Side-chain choices for a minibinder against spore protein SP21

A phenylalanine on a loop of spore protein SP21, from Thalassoglobus, is the most distinctive residue of this site. The starting design, a 66-residue minibinder, gathers side chains around its ring and pairs a strand with the target strand that follows it. All structures and binding effects here are model predictions, so experiments might show something different.

Target sequence: MSSTLDTNKSSNTCETNALECEKVSTTPALRMRPRVDIMEQEDRYLLKVDLPGVHKDDLDVTLEKETLSLKGVARFDLPEGFRVVSGCGSDRCYERTFRISDEIDREGITVEMKNGVAWLDLPKSAMAQKTKLTVK

Starting binder sequence: SPFSLPNYRIESEEKIFESDDIIKYRFLAVDKKHPDSNLIYYAEYDKKKNVIYLTDNFGEKFEKPL

That phenylalanine is target F82. Each candidate below makes one or more replacements in the binder and is compared with the parent, meaning the best design so far.

Candidate 1 combines F3W, K61W and K64Y, and its predicted annotation is affinity-reducing. In the parent, binder F3 and K64 both touch target F82, while binder K61 pairs its backbone with target V85 and S86. The variant cannot be placed reliably. Bulky rings may crowd these positions, but no single replacement can be blamed.

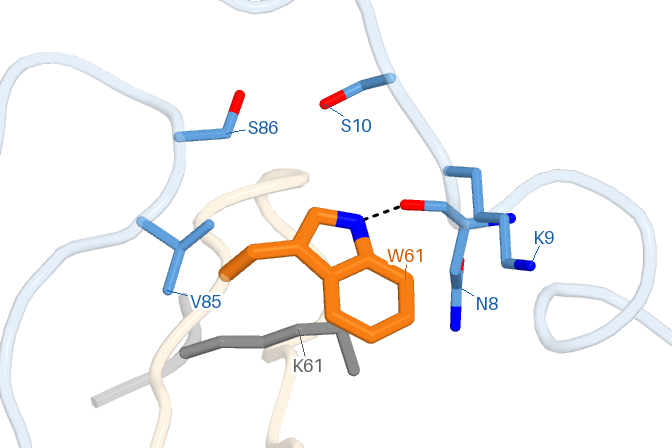
K61W near target V85 and S86, with the old side chain gray, the new one orange and target residues blue. These views use one predicted model apiece and draw its polar contacts as dashes; the text goes by what most predictions agree on, which may be fewer bonds.

Should F3K, S4Y and E63M be adopted, as in candidate 2, the target is expected to be held more weakly. The parent uses F3 against target F82, S4 to hydrogen-bond with target E80, and E63 for a salt bridge with target R83. No dependable complex emerges, though methionine cannot keep that charge pair, which may be part of the cost.

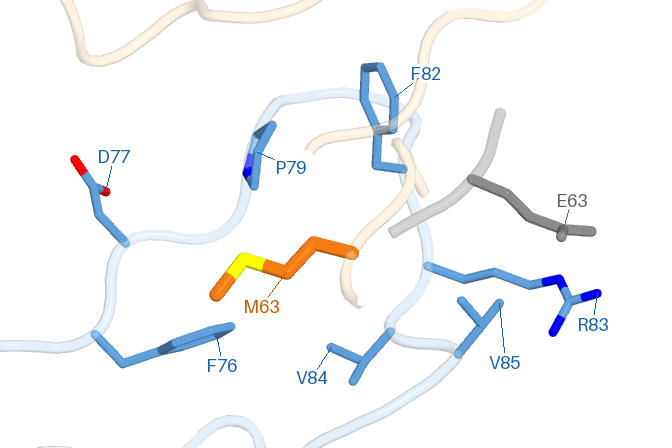
E63M overlaid on the parent's pose, near target F82, R83, V84 and V85.

Candidate 3, F58Y, is modelled as an affinity-reducing change. Binder F58 reaches from a loop into a patch formed by target P52, A74, R92 and Y94. Tyrosine adds only a hydroxyl, yet the binding arrangement becomes uncertain, suggesting that the patch has little room for an extra polar group.

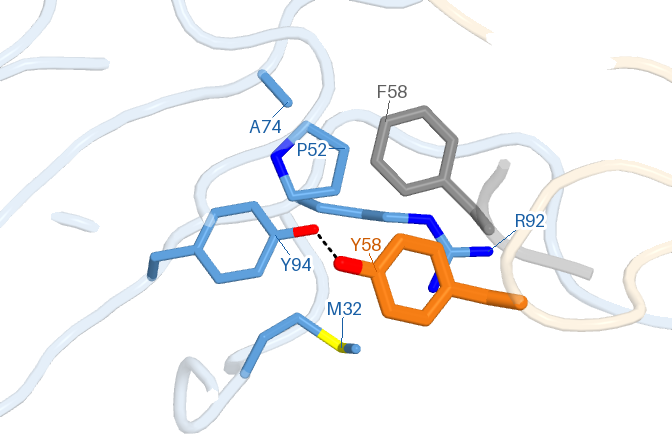
F58Y among target P52, A74, R92 and Y94.

Under Y8N, S37L and N38K, candidate 4, the predicted interface becomes neither stronger nor weaker. Binder N8 hydrogen-bonds to target D77, where tyrosine simply packed. L37 gives up serine's bond to the target V54 backbone and lies against target G53, V54 and H55. K38 loses asparagine's contacts with target G53 and N115. Gains and losses apparently cancel, and the parent stays.

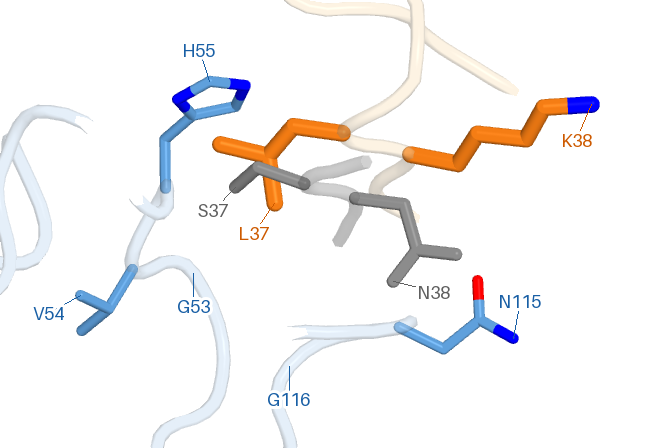
S37L and N38K beside target G53, V54, H55 and N115.

Candidate 5 is F58P, and the computed verdict is affinity-reducing. Proline removes the ring that meets target P52, A74, R92 and Y94 and restricts the loop's backbone, and no trustworthy placement is found. Together with the tyrosine result, this suggests a preference for a large, wholly nonpolar ring.

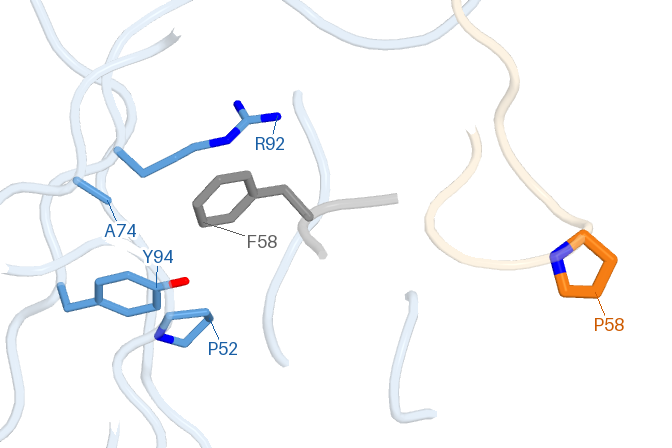
F58P overlaid on the parent's pose, with target P52, A74, R92 and Y94.

With D36E, candidate 6, the target is predicted to be held far more tightly. Like aspartate, glutamate in this binder loop hydrogen-bonds to the backbone of target K56 and keeps main-chain bonds with target N115 and G116. It also reaches target M113. The extra methylene plausibly adds packing without sacrificing the polar contacts. This candidate becomes the parent.

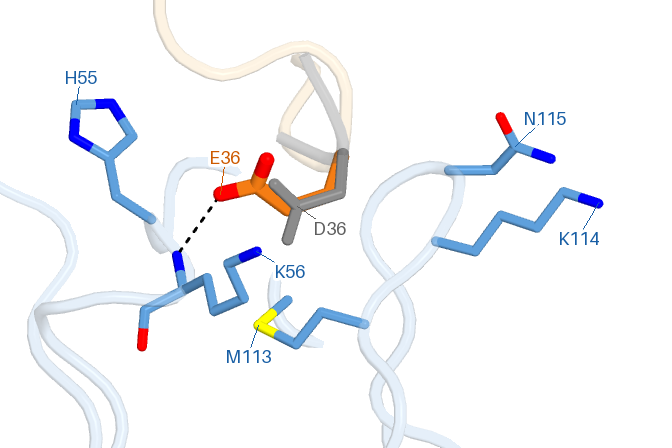
D36E with target K56, M113 and N115.

Candidate 7, S4R, comes out as an affinity-neutral change in the modelled complex. In this parent, binder S4 has no persistent contact with the target, and arginine finds none either, which probably explains the indifference. Serine stays.

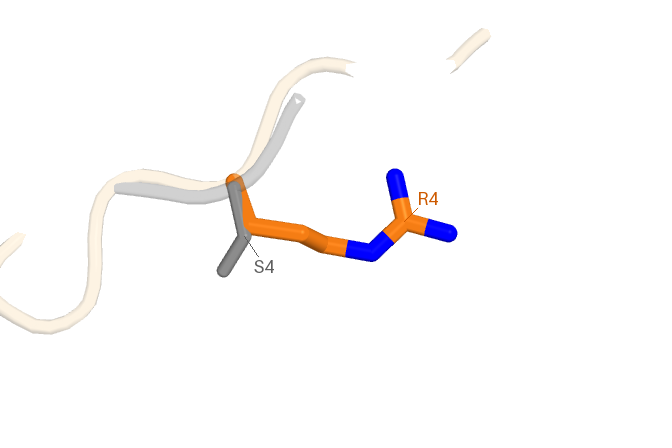
S4R, with no target residue near enough to be drawn.

Under E60D, candidate 8, the interface is expected to stay about as strong. Binder E60, on the fifth strand, touches target G87 and C88, hydrogen-bonds to the backbone of C88 and G89, and forms a salt bridge with target R92. The shorter aspartate retains only the salt bridge, hinting that charge matters most here. The replacement is not kept.

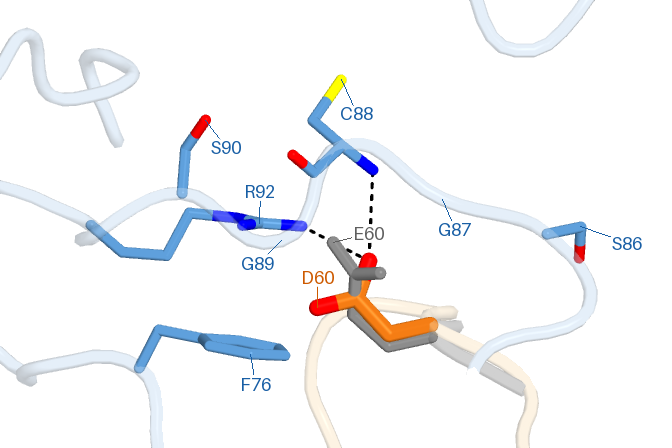
E60D near target G87, C88, G89 and R92.

Candidate 9 brings F3M, N38V and F62L, and the prediction reads strongly affinity-reducing. In the parent, F3 has no stable partner, N38 bonds to target G53 and N115, and F62 nestles among target F76, L78, P79, F82, R83 and V84. Lost packing or hydrogen bonding could contribute, but without a reliable structure the cause remains open.

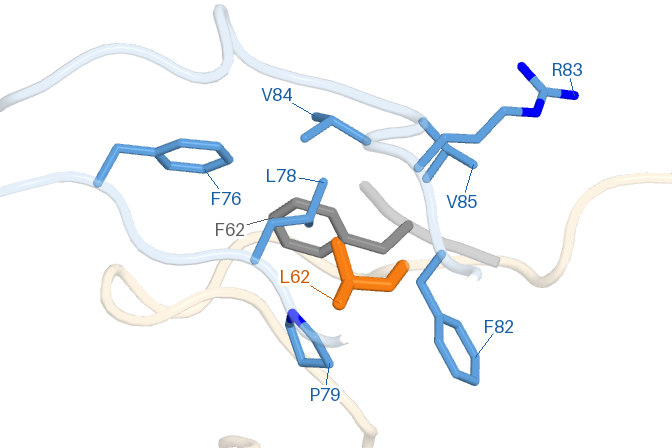
F62L among target F76, L78, P79, F82 and V84.

Should P6S, E36Y and E60I be adopted, as in candidate 10, the modelled hold on the target becomes far weaker. Binder position 6 trades contact with target E80 for a backbone bond to D77. Y36 loses target K56, M113 and G116, and its binder neighbours S37 and N38 lose bonds to target V54 and G53. I60 rests against target F76, V84 and C88 but forfeits the R92 salt bridge. The new packing seems a poor exchange for these polar contacts.

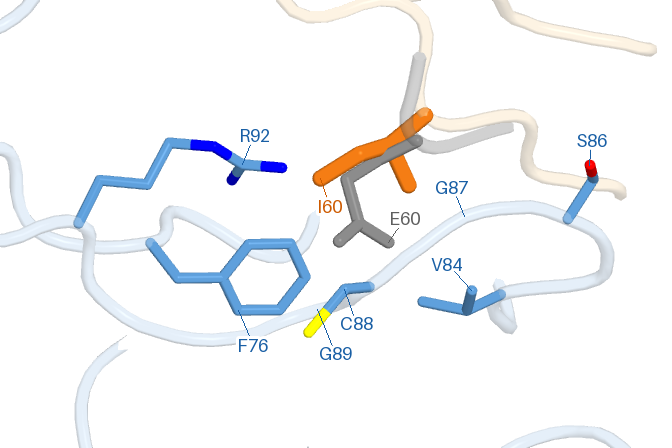
E60I with target F76, V84, C88 and R92.

Candidate 11, with L54P, F62L and E63Q, is computed to be a strongly affinity-reducing change. The parent's L54 and F62 both cover target P79 and F82, and its E63 pairs with target R83. The variant has no convincing bound arrangement. Proline may disrupt the binder's fourth strand and glutamine lacks the charge for a salt bridge, but these effects cannot be separated.

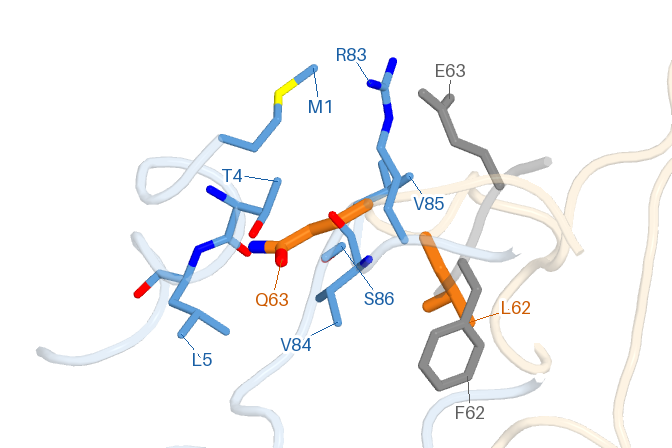
F62L and E63Q overlaid on the parent's pose, near target R83, V84, V85 and S86.

Under L5F, L54F and K61R, candidate 12, the predicted interface becomes much weaker. Both binder leucines touch target P79 in the parent, L54 also meets F82, and binder K61 runs alongside target V85 and S86. The new contacts are uncertain, though two larger rings near the same proline might overfill the space.

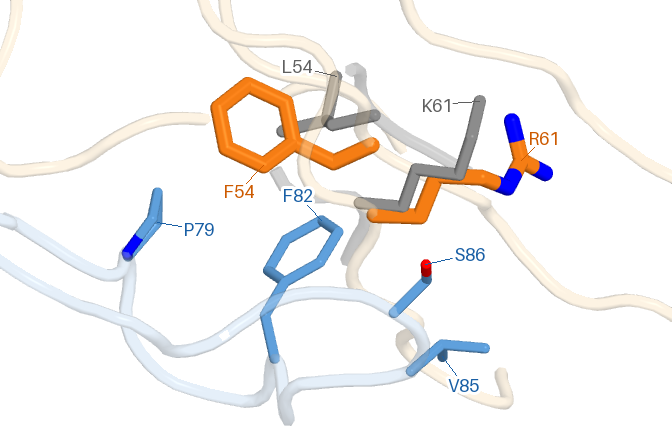
K61R and L54F with target P79, F82, V85 and S86.

Candidate 13 carries P2L, S37A and E60D, and its predicted annotation is affinity-enhancing. Binder L2 grazes target F82, where proline had no lasting contact. A37 exchanges serine's contacts with target V54 and H55 for packing against G53, and D60 keeps the salt bridge to target R92. Since E60D alone was neutral, the gain probably involves the other replacements or the combination. All three pass into the new parent.

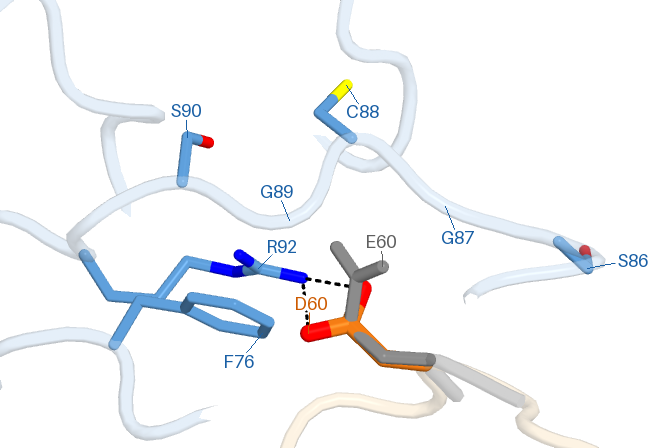
E60D beside target G87, C88, G89 and R92.

With L5P, P6E and K64G, candidate 14, the target is expected to be held far more weakly. Binder position 5 lets go of target P79, position 6 leaves D77 and E80, and G64 only brushes target G81 and F82, where lysine packed. Binder F3 and S4, which engage target F82 and E80 in this parent, lose those contacts too. The binder's N-terminal loop appears to come away.

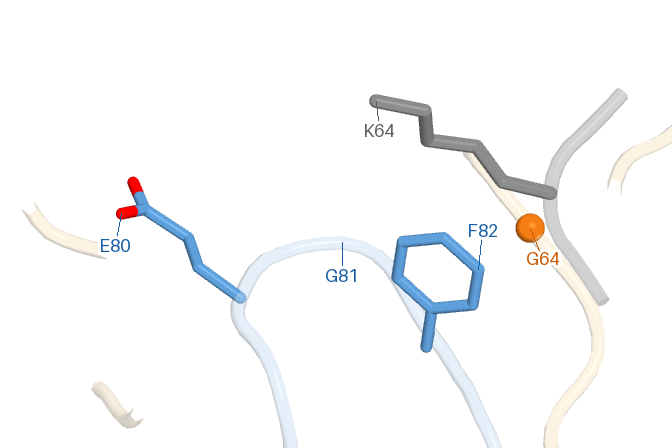
K64G next to target E80, G81 and F82.

Candidate 15, made of E36A, L39I and K61H, is a strongly affinity-reducing change by prediction. The parent's E36 reaches target K56 and M113, its L39 covers P52 and G53, and its K61 lies against S86. No placement is reliable. Losing glutamate's reach would fit the D36E result, although the other two replacements may contribute.

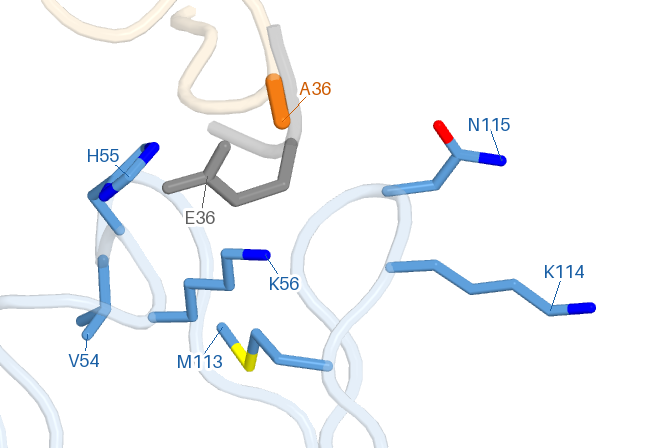
E36A near target K56, M113 and N115.

Under S4R, tried on the current parent as candidate 16, the computed interface is about equally strong. Binder S4 now hydrogen-bonds to target E80 through both backbone and side chain. Arginine keeps the backbone bond and substitutes packing for the other, seemingly an even trade. The parent is unchanged.

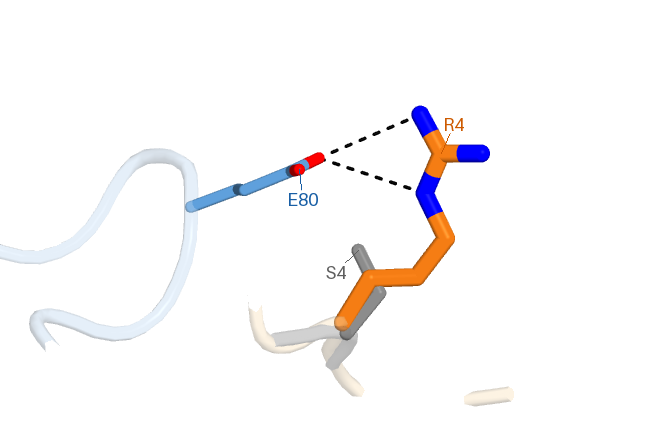
S4R beside target E80.

Candidate 17 joins N38V, N57D and F62L, and the modelled verdict is affinity-enhancing. Binder V38 keeps the backbone bond to target G53 and still touches N115, though without a hydrogen bond. D57 meets target P52 as asparagine did. L62 retains target F82, R83 and V84 but loses F76, L78 and P79. Elsewhere, binder F3 gains target P79 and binder D60 bonds to the target G89 backbone, while binder P6 and E36 lose links to target E80 and N115, respectively.

These contacts do not clearly explain the gain, but all three replacements are kept. N38V and F62L also appeared in candidate 9, with F3M and on an earlier parent, so their effect may depend on what accompanies them.

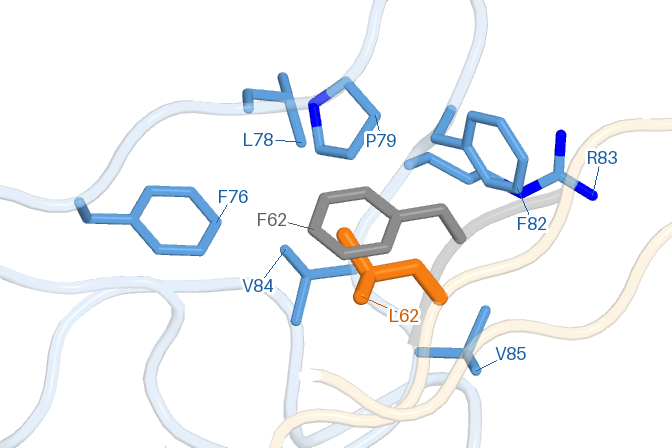
F62L with target F76, L78, P79, F82, R83 and V84.

Candidate 17 is the best design overall and is predicted to bind far better than the start. It carries P2L, D36E, S37A, N38V, N57D, E60D and F62L.

Final binder sequence: SLFSLPNYRIESEEKIFESDDIIKYRFLAVDKKHPEAVLIYYAEYDKKKNVIYLTDDFGDKLEKPL

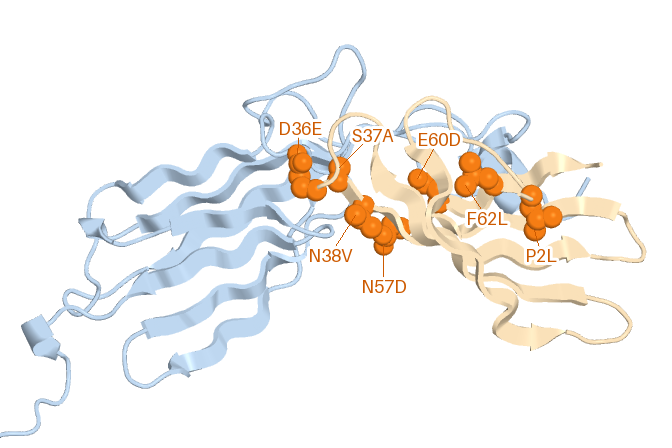
The final complex, with the target pale blue, the binder pale orange and side chains that differ from the start as orange spheres.

Against this target, the predictions favor a binder strand whose positions 61 and 63 pair with the backbone of target R83, V85 and S86, with acids at 60 and 63 facing target R92 and R83. Either acid serves at 60. The clearest individual preferences are glutamate at binder 36, long enough to reach target M113 while bonding to K56, and phenylalanine at binder 58, where both tyrosine and proline lower predicted affinity.

Around target P79 and F82, the favored design keeps nonpolar side chains at binder 3, 5, 52, 54 and 62, with leucine sufficient at 62 in a suitable background. Binder 37 to 39 can be nonpolar against target P52 and G53, and position 4 accepts serine or arginine. On the less certain evidence of combined replacements, the predictions argue against removing the acids at 36, 60 and 63, putting proline at 5 or 54, or crowding larger rings around target P79 and F82.